# A nanobody at the surface of a DUF600 family protein

We begin with a nanobody that lays CDR1 and CDR2 against a helix of its target, a DUF600 family protein, while CDR3 runs along a strand and the framework meets nearby loops.

Target sequence: MRTDQEIYNDIGSVLLSIAPENASKVIMRAELSPENDHCKCEFDYINADTGNTDWFSAGAQANGDLFDFLVELRNYFLDNFKSKEKPFWHGCEVTVDVEALKINIEFKYEN

Starting nanobody: EVQLVESGGGLVQPGGSLTLSCAASGFIMDNAIRAWYRQAPGKKRELVAGIYGSGYIRYMDSVKGRFTISRDNAKNSVYLQMNSLRAEDTAVYYCAAGADMIDNEGYWGQGTLVTVSS

This is the structural model for those sequences.
């Protein structure tokens, strides 16, 4: 089983690879089904020239890769973290700062 | 602590070639993001090429077909082969690698100057 840092690197790599040409930042908002059998992913980027936020879509390969990595990451949490009484995280927001080469992930657990 | 050191910059005529090298000291994961950025005077720093552990490679449009990024994880190194150089490629080139931790900025080298001039 890979470390969470290795999985984060692969998620960030996919997001950087699909980033629109002029993106300063890429944002993925993902919801992963309880059964690990589908993922809803939405993508936005910040235009480096205008500062505006615009949506974009990923191709089938990138969506599939991100789905697989998110499942792997949630399984890492199951194996390596103390149980919470709440369900495990059901979604996340991943932000990649293209200019600073920085990755941030916020997990969503309930509500 | 990881440090990145670039080499290979210099003065070259239009149409010429240069190879930039970046050696890392310290541990970097095999699937860490590796990239080259550049900054020309008075311009924002921009991503030139990225090579990622998942097999993805990205180039900015203006360098596609002329530049090639590669890495050698055994030597902890990343390279940029620059062919058919143009005056607009003149910039300080920076090597970058992704951080090992969430919310940390990546690692950056000091930069190496490439000047393309007649």
């Amino acid at each position: 089983m890979r470390t969470d840092q290795e999985i984060y690197n692969d998620i960030g790599s996919v997001l950087l690879s699909i980033a629109p040409e002029n993106a300063s930042k890429v944002i993925m908002r993902a919801e992963l089904s309880p059964e690990n059998d589908h993922c809803k992913c939405e993508f936005d980027y910040i235009n480096a020239d205008t500062g505006n936020t615009d949506w974009f879509s990923a191709g089938a390969q990138a969506n599939g890769d991100l789905f697989d990595f998110l499942v792997e990451l949630r399984n890492y949490f199951l194996d390596n973290f103390k149980s919470k009484e709440k369900p495990f995280w059901h979604g996340c927001e991943v932000t990649v700062d293209v200019e600073a080469l920085k990755i941030n992930i916020e997990f969503k657990y309930e509500n | 602590e990881v440090q990145l050191v670039e080499s290979g910059g210099g003065l070259v005529q239009p149409g010429g070639s240069l190879t930039l090298s970046c050696a890392a000291s310290g541990f970097i994961m095999d699937n860490a993001i590796r990239a080259w950025y550049r900054q020309a005077p008075g311009k924002k720093r921009e991503l030139v090429a990225g090579i990622y552990g998942s097999g993805y490679i990205r180039y900015m449009d203006s360098v596609k077909g002329r530049f090639t990024i590669s890495r050698d994880n055994a030597k902890n190194s990343v390279y940029l082969q620059m062919n058919s150089l143009r005056a607009e490629d003149t910039a300080v080139y920076y090597c970058a690698a992704g951080a090992d931790m969430i919310d940390n900025e990546g690692y950056w080298g000091q930069g190496t100057l490439v000047t393309v001039s007649s």

Numbering is sequential along each chain and follows no antibody scheme. Every structure and every change in binding here is a computed prediction, untested by measurement. Each round mutates the reference, our best design so far.

## CDR3 and CDR1

Round 1 is D103->P in CDR3, where the aspartate pairs its backbone with target I103 and rests on target N104. The result is a large predicted loss, with no reliable placement on the target. Proline lacks a backbone NH, so it probably disrupts the pairing.

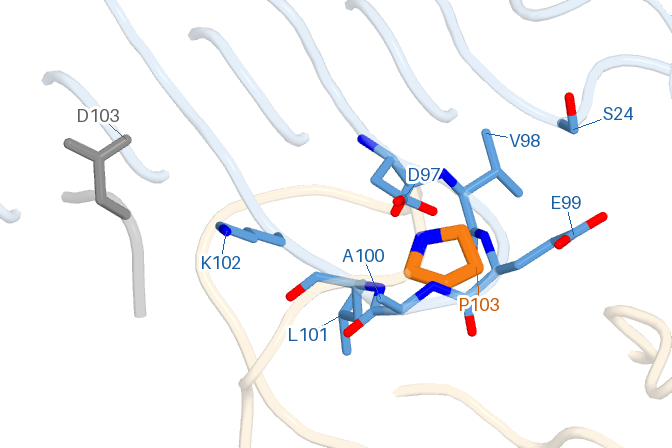
Binder D103->P, overlaid on the earlier pose near target A100, L101 and K102, with the old side chain gray, the new one orange and the target blue. Only one of the repeated predictions is pictured each time, with dashes for its possible hydrogen bonds; the discussion ignores those that don't recur across predictions.

Round 2 makes N31->H in CDR1. The asparagine hydrogen-bonds to target N9, D10 and the backbone of E6. By the model, this variant is far less likely to bind. Its position is uncertain; a ring may be unable to reproduce the compact amide's bonds.

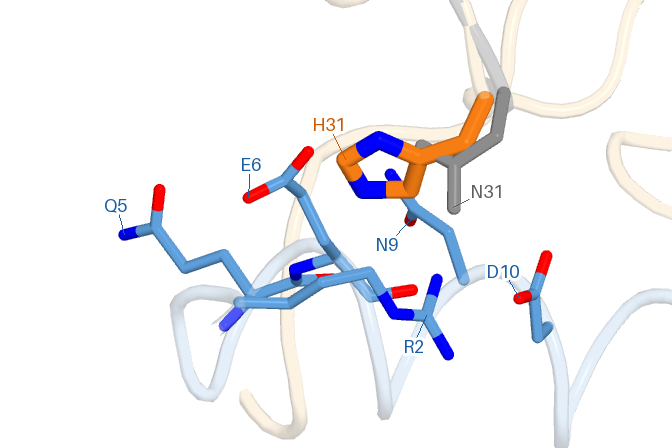
Binder N31->H, overlaid on the earlier pose beside target E6, N9 and D10.

In round 3, N104->P replaces a binder residue that only grazes target L101 and K102. The mutation is predicted to be very damaging, and no dependable complex emerges. With so little contact to lose, the likely problem is proline's constraint on the CDR3 backbone.

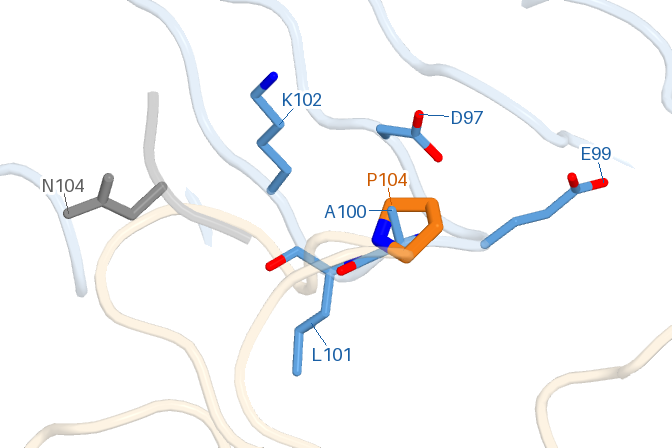
Binder N104->P, overlaid on the earlier pose near target L101 and K102.

Round 4 tries D103->V, again at the aspartate lying along target I103 and N104. We get a poorer predicted binder with no settled orientation. The penalty is smaller than proline's, perhaps because valine keeps its backbone NH.

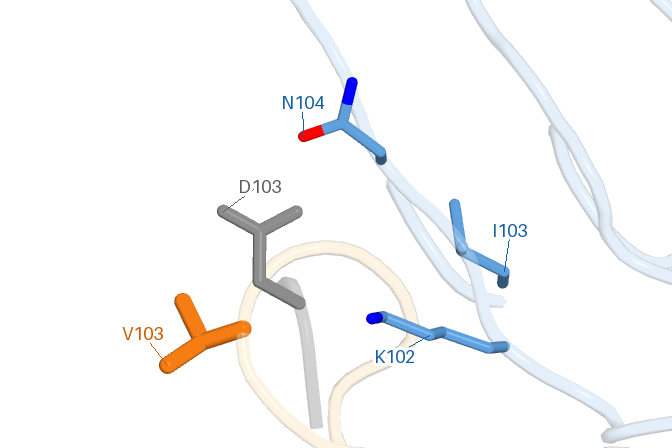
Binder D103->V, overlaid on the earlier pose beside target K102, I103 and N104.

Next door, round 5 makes I102->N, where the isoleucine leans on target Y8 and N104. This is a predicted loss. The model cannot place the variant reliably, and a polar amide is plausibly a poor substitute for hydrocarbon against the tyrosine ring.

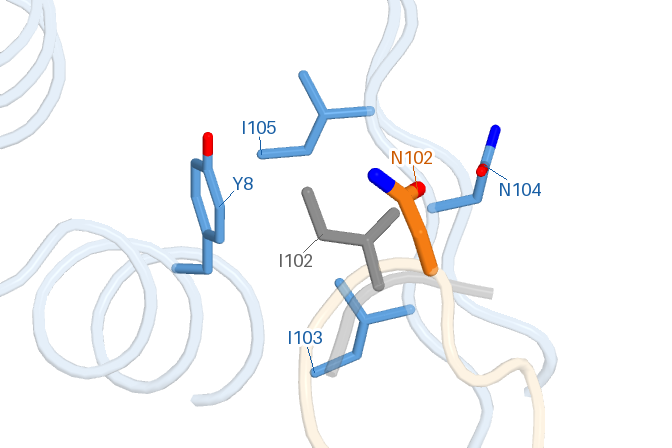
Binder I102->N with target Y8, I103 and N104.

## CDR2 and CDR3

Round 6 brings R58->L in CDR2. The arginine hydrogen-bonds to the backbone of target A19 and P20 and forms a salt bridge with E21. The predicted loss is large, leaving no trustworthy pose. Leucine's side chain can make none of those polar bonds, which probably accounts for it.

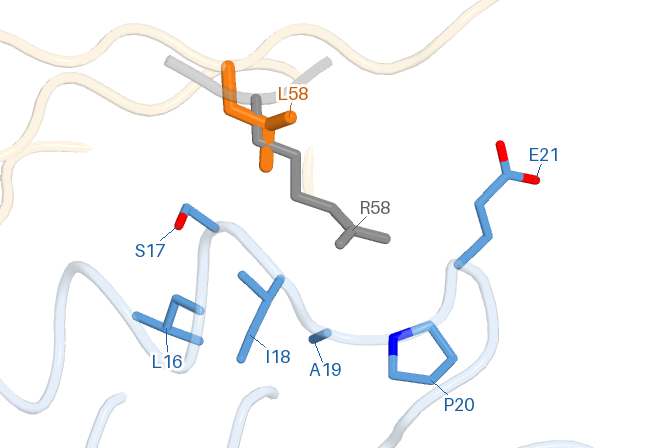
Binder R58->L with target A19, P20 and E21.

For round 7, E105->Y changes a CDR3 glutamate that brushes target A100, L101 and K102. The variant is less likely to bind, by the model. Its placement is unresolved, and those faint contacts do not explain why.

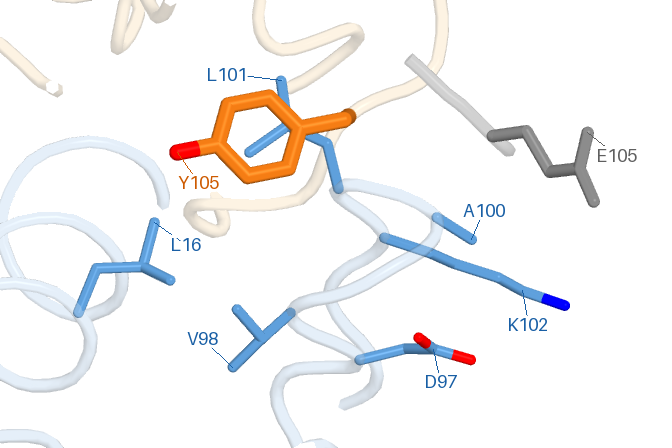
Binder E105->Y, overlaid on the earlier pose near target A100, L101 and K102.

Round 8, I102->R, revisits the isoleucine against target Y8 and N104. This is a much poorer predicted binder, without a convincing pose. Taken with the asparagine result, it suggests that this patch prefers a nonpolar side chain.

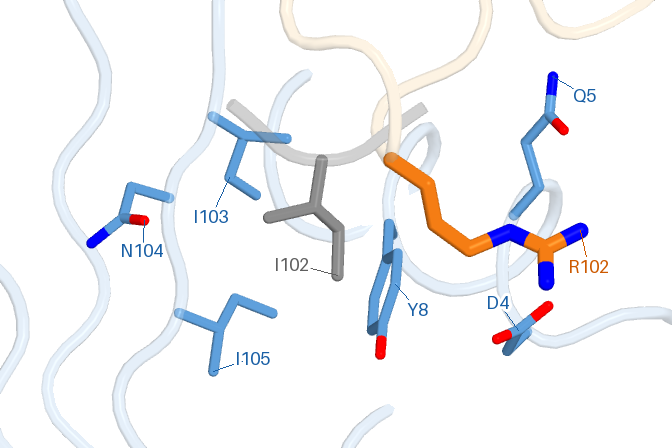
Binder I102->R with target Q5, Y8 and N104.

Round 9 makes Y56->D in CDR2, where the tyrosine covers target S17 and hydrogen-bonds to D65. The change is predicted to be severely damaging. No clear arrangement results; aspartate gives up the ring's packing and may be repelled by target D65.

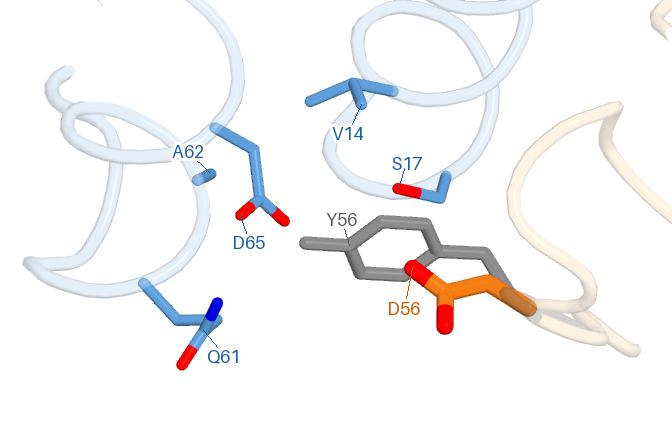
Binder Y56->D, overlaid on the earlier pose beside target V14, S17 and D65.

## CDR2 at the end of the helix

Our reference is still the starting design for round 10, Y52->F. This tyrosine sits on target S13, L16 and S17. The mutation is a predicted gain and enters the reference. Phenylalanine touches the same residues, so the ring seems to do the work, and losing the hydroxyl may make it easier to bury.

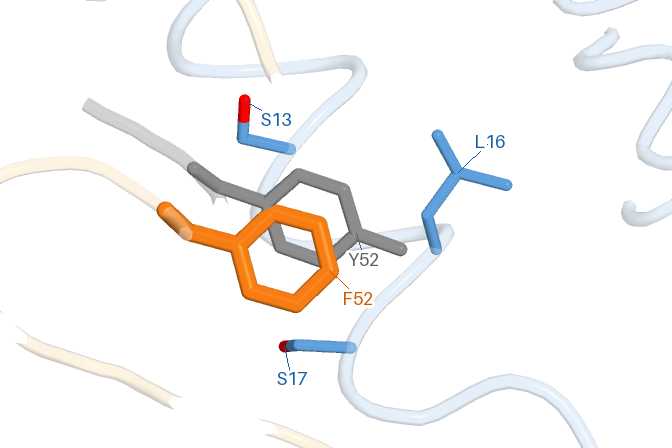
Binder Y52->F with target S13, L16 and S17.

Round 11 tests R58->I. In the new reference, the arginine hydrogen-bonds to the backbone of target L16 and A19 and lies against S17. By the model, binding becomes far less likely. There is no reliable pose, and the probable reason is that isoleucine, like leucine, offers backbone carbonyls no side-chain donor.

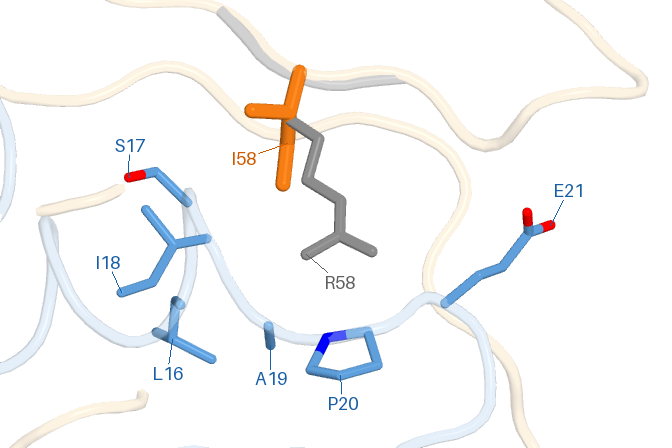
Binder R58->I, overlaid on the earlier pose near target L16, S17 and A19.

Round 12, R58->N, changes the same arginine at the backbone of target L16 and A19. We see a large predicted loss and an uncertain placement. Polarity alone is apparently insufficient: all three replacements lack arginine's reach and positive charge.

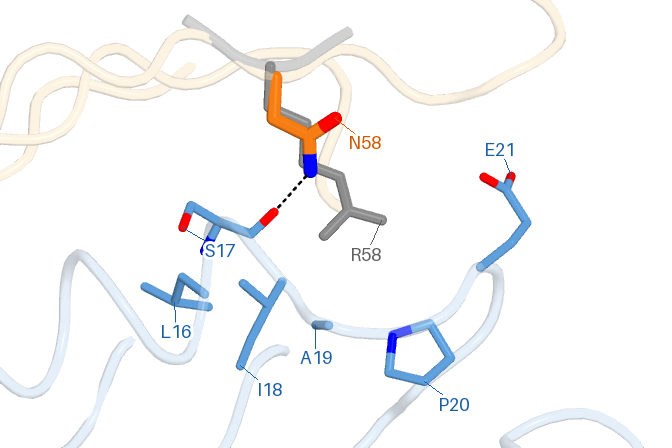
Binder R58->N with target L16, S17 and A19.

## The strand and the helical face

Round 13 makes D103->F in CDR3, where the aspartate now only skims target K102. The variant is a poorer predicted binder. Yet its backbone bonds to target K102 and I103, and the residue lies against target N104. These added contacts do not explain the loss.

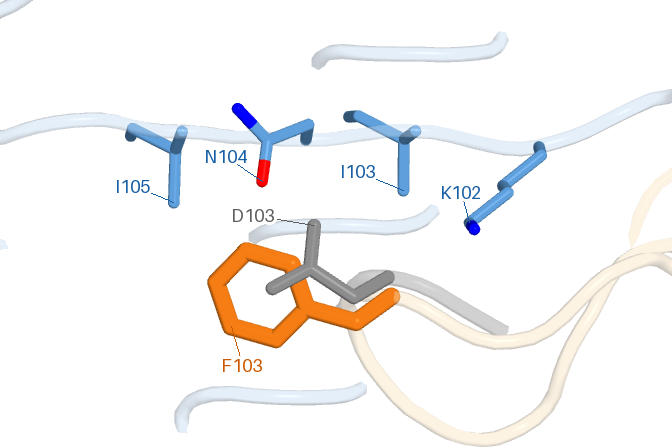
Binder D103->F with target K102, I103 and N104.

Round 14 tries D103->H, from that same light contact with target K102. It is predicted to be advantageous, so H103 joins F52 in the reference. Histidine itself hardly touches target K102. Elsewhere, binder A99 and I102 gain backbone hydrogen bonds to target N9 and K102 respectively, and binder M101 meets target L101, while binder N31 loses its bond to target N9. The benefit may be indirect, through a seating of CDR3 that proline, valine and phenylalanine do not support as well.

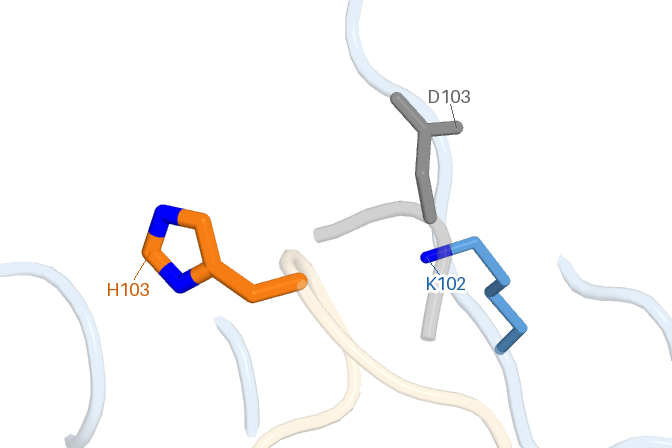
Binder D103->H near target K102, with the old binder overlaid on the new pose.

In round 15, F52->M replaces the CDR2 ring lying across target S13, L16 and S17. A large predicted loss follows. Methionine retains only target S13, and the hydrogen bonds from binder Y56 to target D65 and binder A99 to target N9 disappear. A flat, rigid ring probably steadies the wider interface in a way a flexible chain cannot.

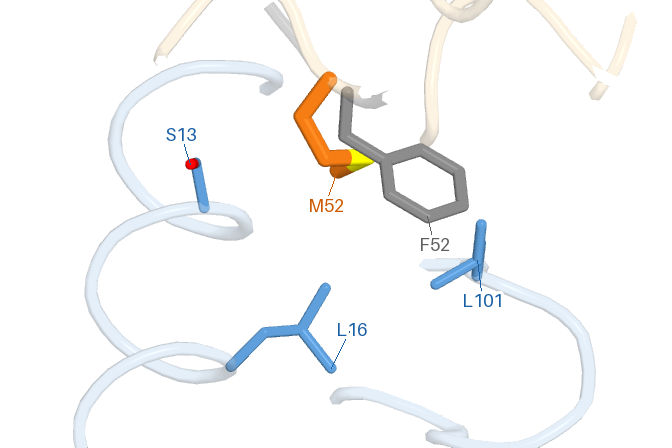
Binder F52->M near target S13, L16 and L101, with the old binder overlaid on the new pose.

Round 16 is N104->W in the binder's CDR3, at the asparagine lightly touching target L101 and K102. It is predicted to be damaging. Tryptophan reaches target Y8, I103 and I105, but binder M101 leaves target L101 and K102, and binder K44 loses its bond to target A48. Like proline here, it may disturb how the loop sits, this time through bulk.

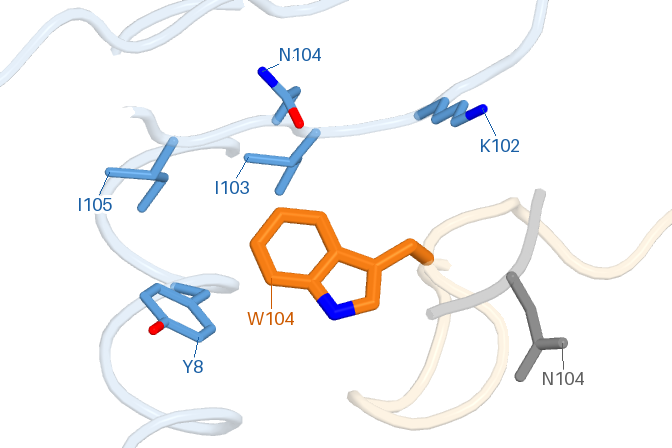
Binder N104->W with target Y8, I103 and I105.

Round 17 makes G55->S in CDR2, at a glycine with no persistent target contact. This variant is more likely to bind, by the model, and becomes the reference. Serine just brushes target Q61. Binder R45 gains a salt bridge with target E99, while some contacts go, including binder M29 with target E6 and binder G53 with target S13. Serine might restrain the loop, though its own contact does not explain the gain.

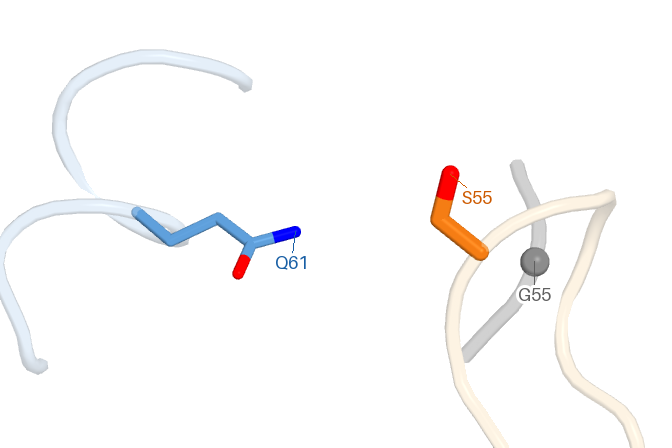
Binder G55->S with target Q61.

## The whole interface

The best design overall carries Y52->F, G55->S and D103->H. It is a far better predicted binder than the start, with a confidently modelled interface.

Final nanobody: EVQLVESGGGLVQPGGSLTLSCAASGFIMDNAIRAWYRQAPGKKRELVAGIFGSSYIRYMDSVKGRFTISRDNAKNSVYLQMNSLRAEDTAVYYCAAGADMIHNEGYWGQGTLVTVSS

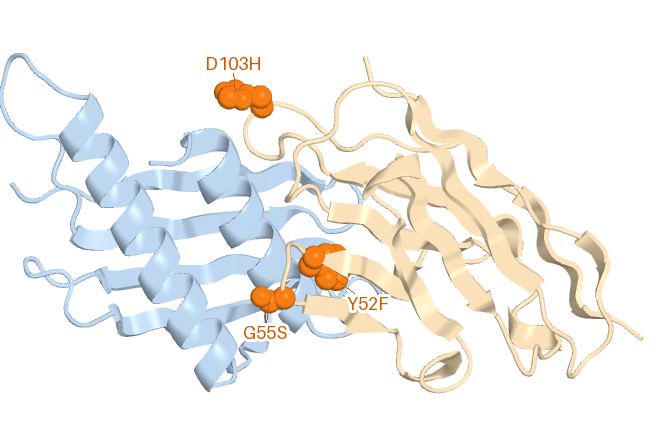
The final complex, with the target pale blue, the binder pale orange and the side chains from Y52->F, G55->S and D103->H as orange spheres.

So what does this target want? Along the helix, the predictions favor a small amide at binder 31 for target E6 and D10, a phenyl ring at binder 52 across target S13, L16 and S17, and tyrosine at binder 56 reaching target D65. Where the helix ends, they favor binder R58, long enough to bond to the target's backbone.

Along the strand, they favor nonpolar isoleucine at binder 102 against target Y8. Binder M101 and G106 supply backbone pairing in the final model, although neither is varied here. Serine at binder 55 and histidine at 103, which ends up against target Q5, appear to help mostly indirectly.

The predictions argue against proline at binder 103 or 104, polar replacements at 102, aspartate at 56, a flexible chain at 52 and shorter, uncharged residues at 58. They also disfavor valine or phenylalanine at 103 and large aromatics at 104 and 105, even where a bigger side chain touches more of the target.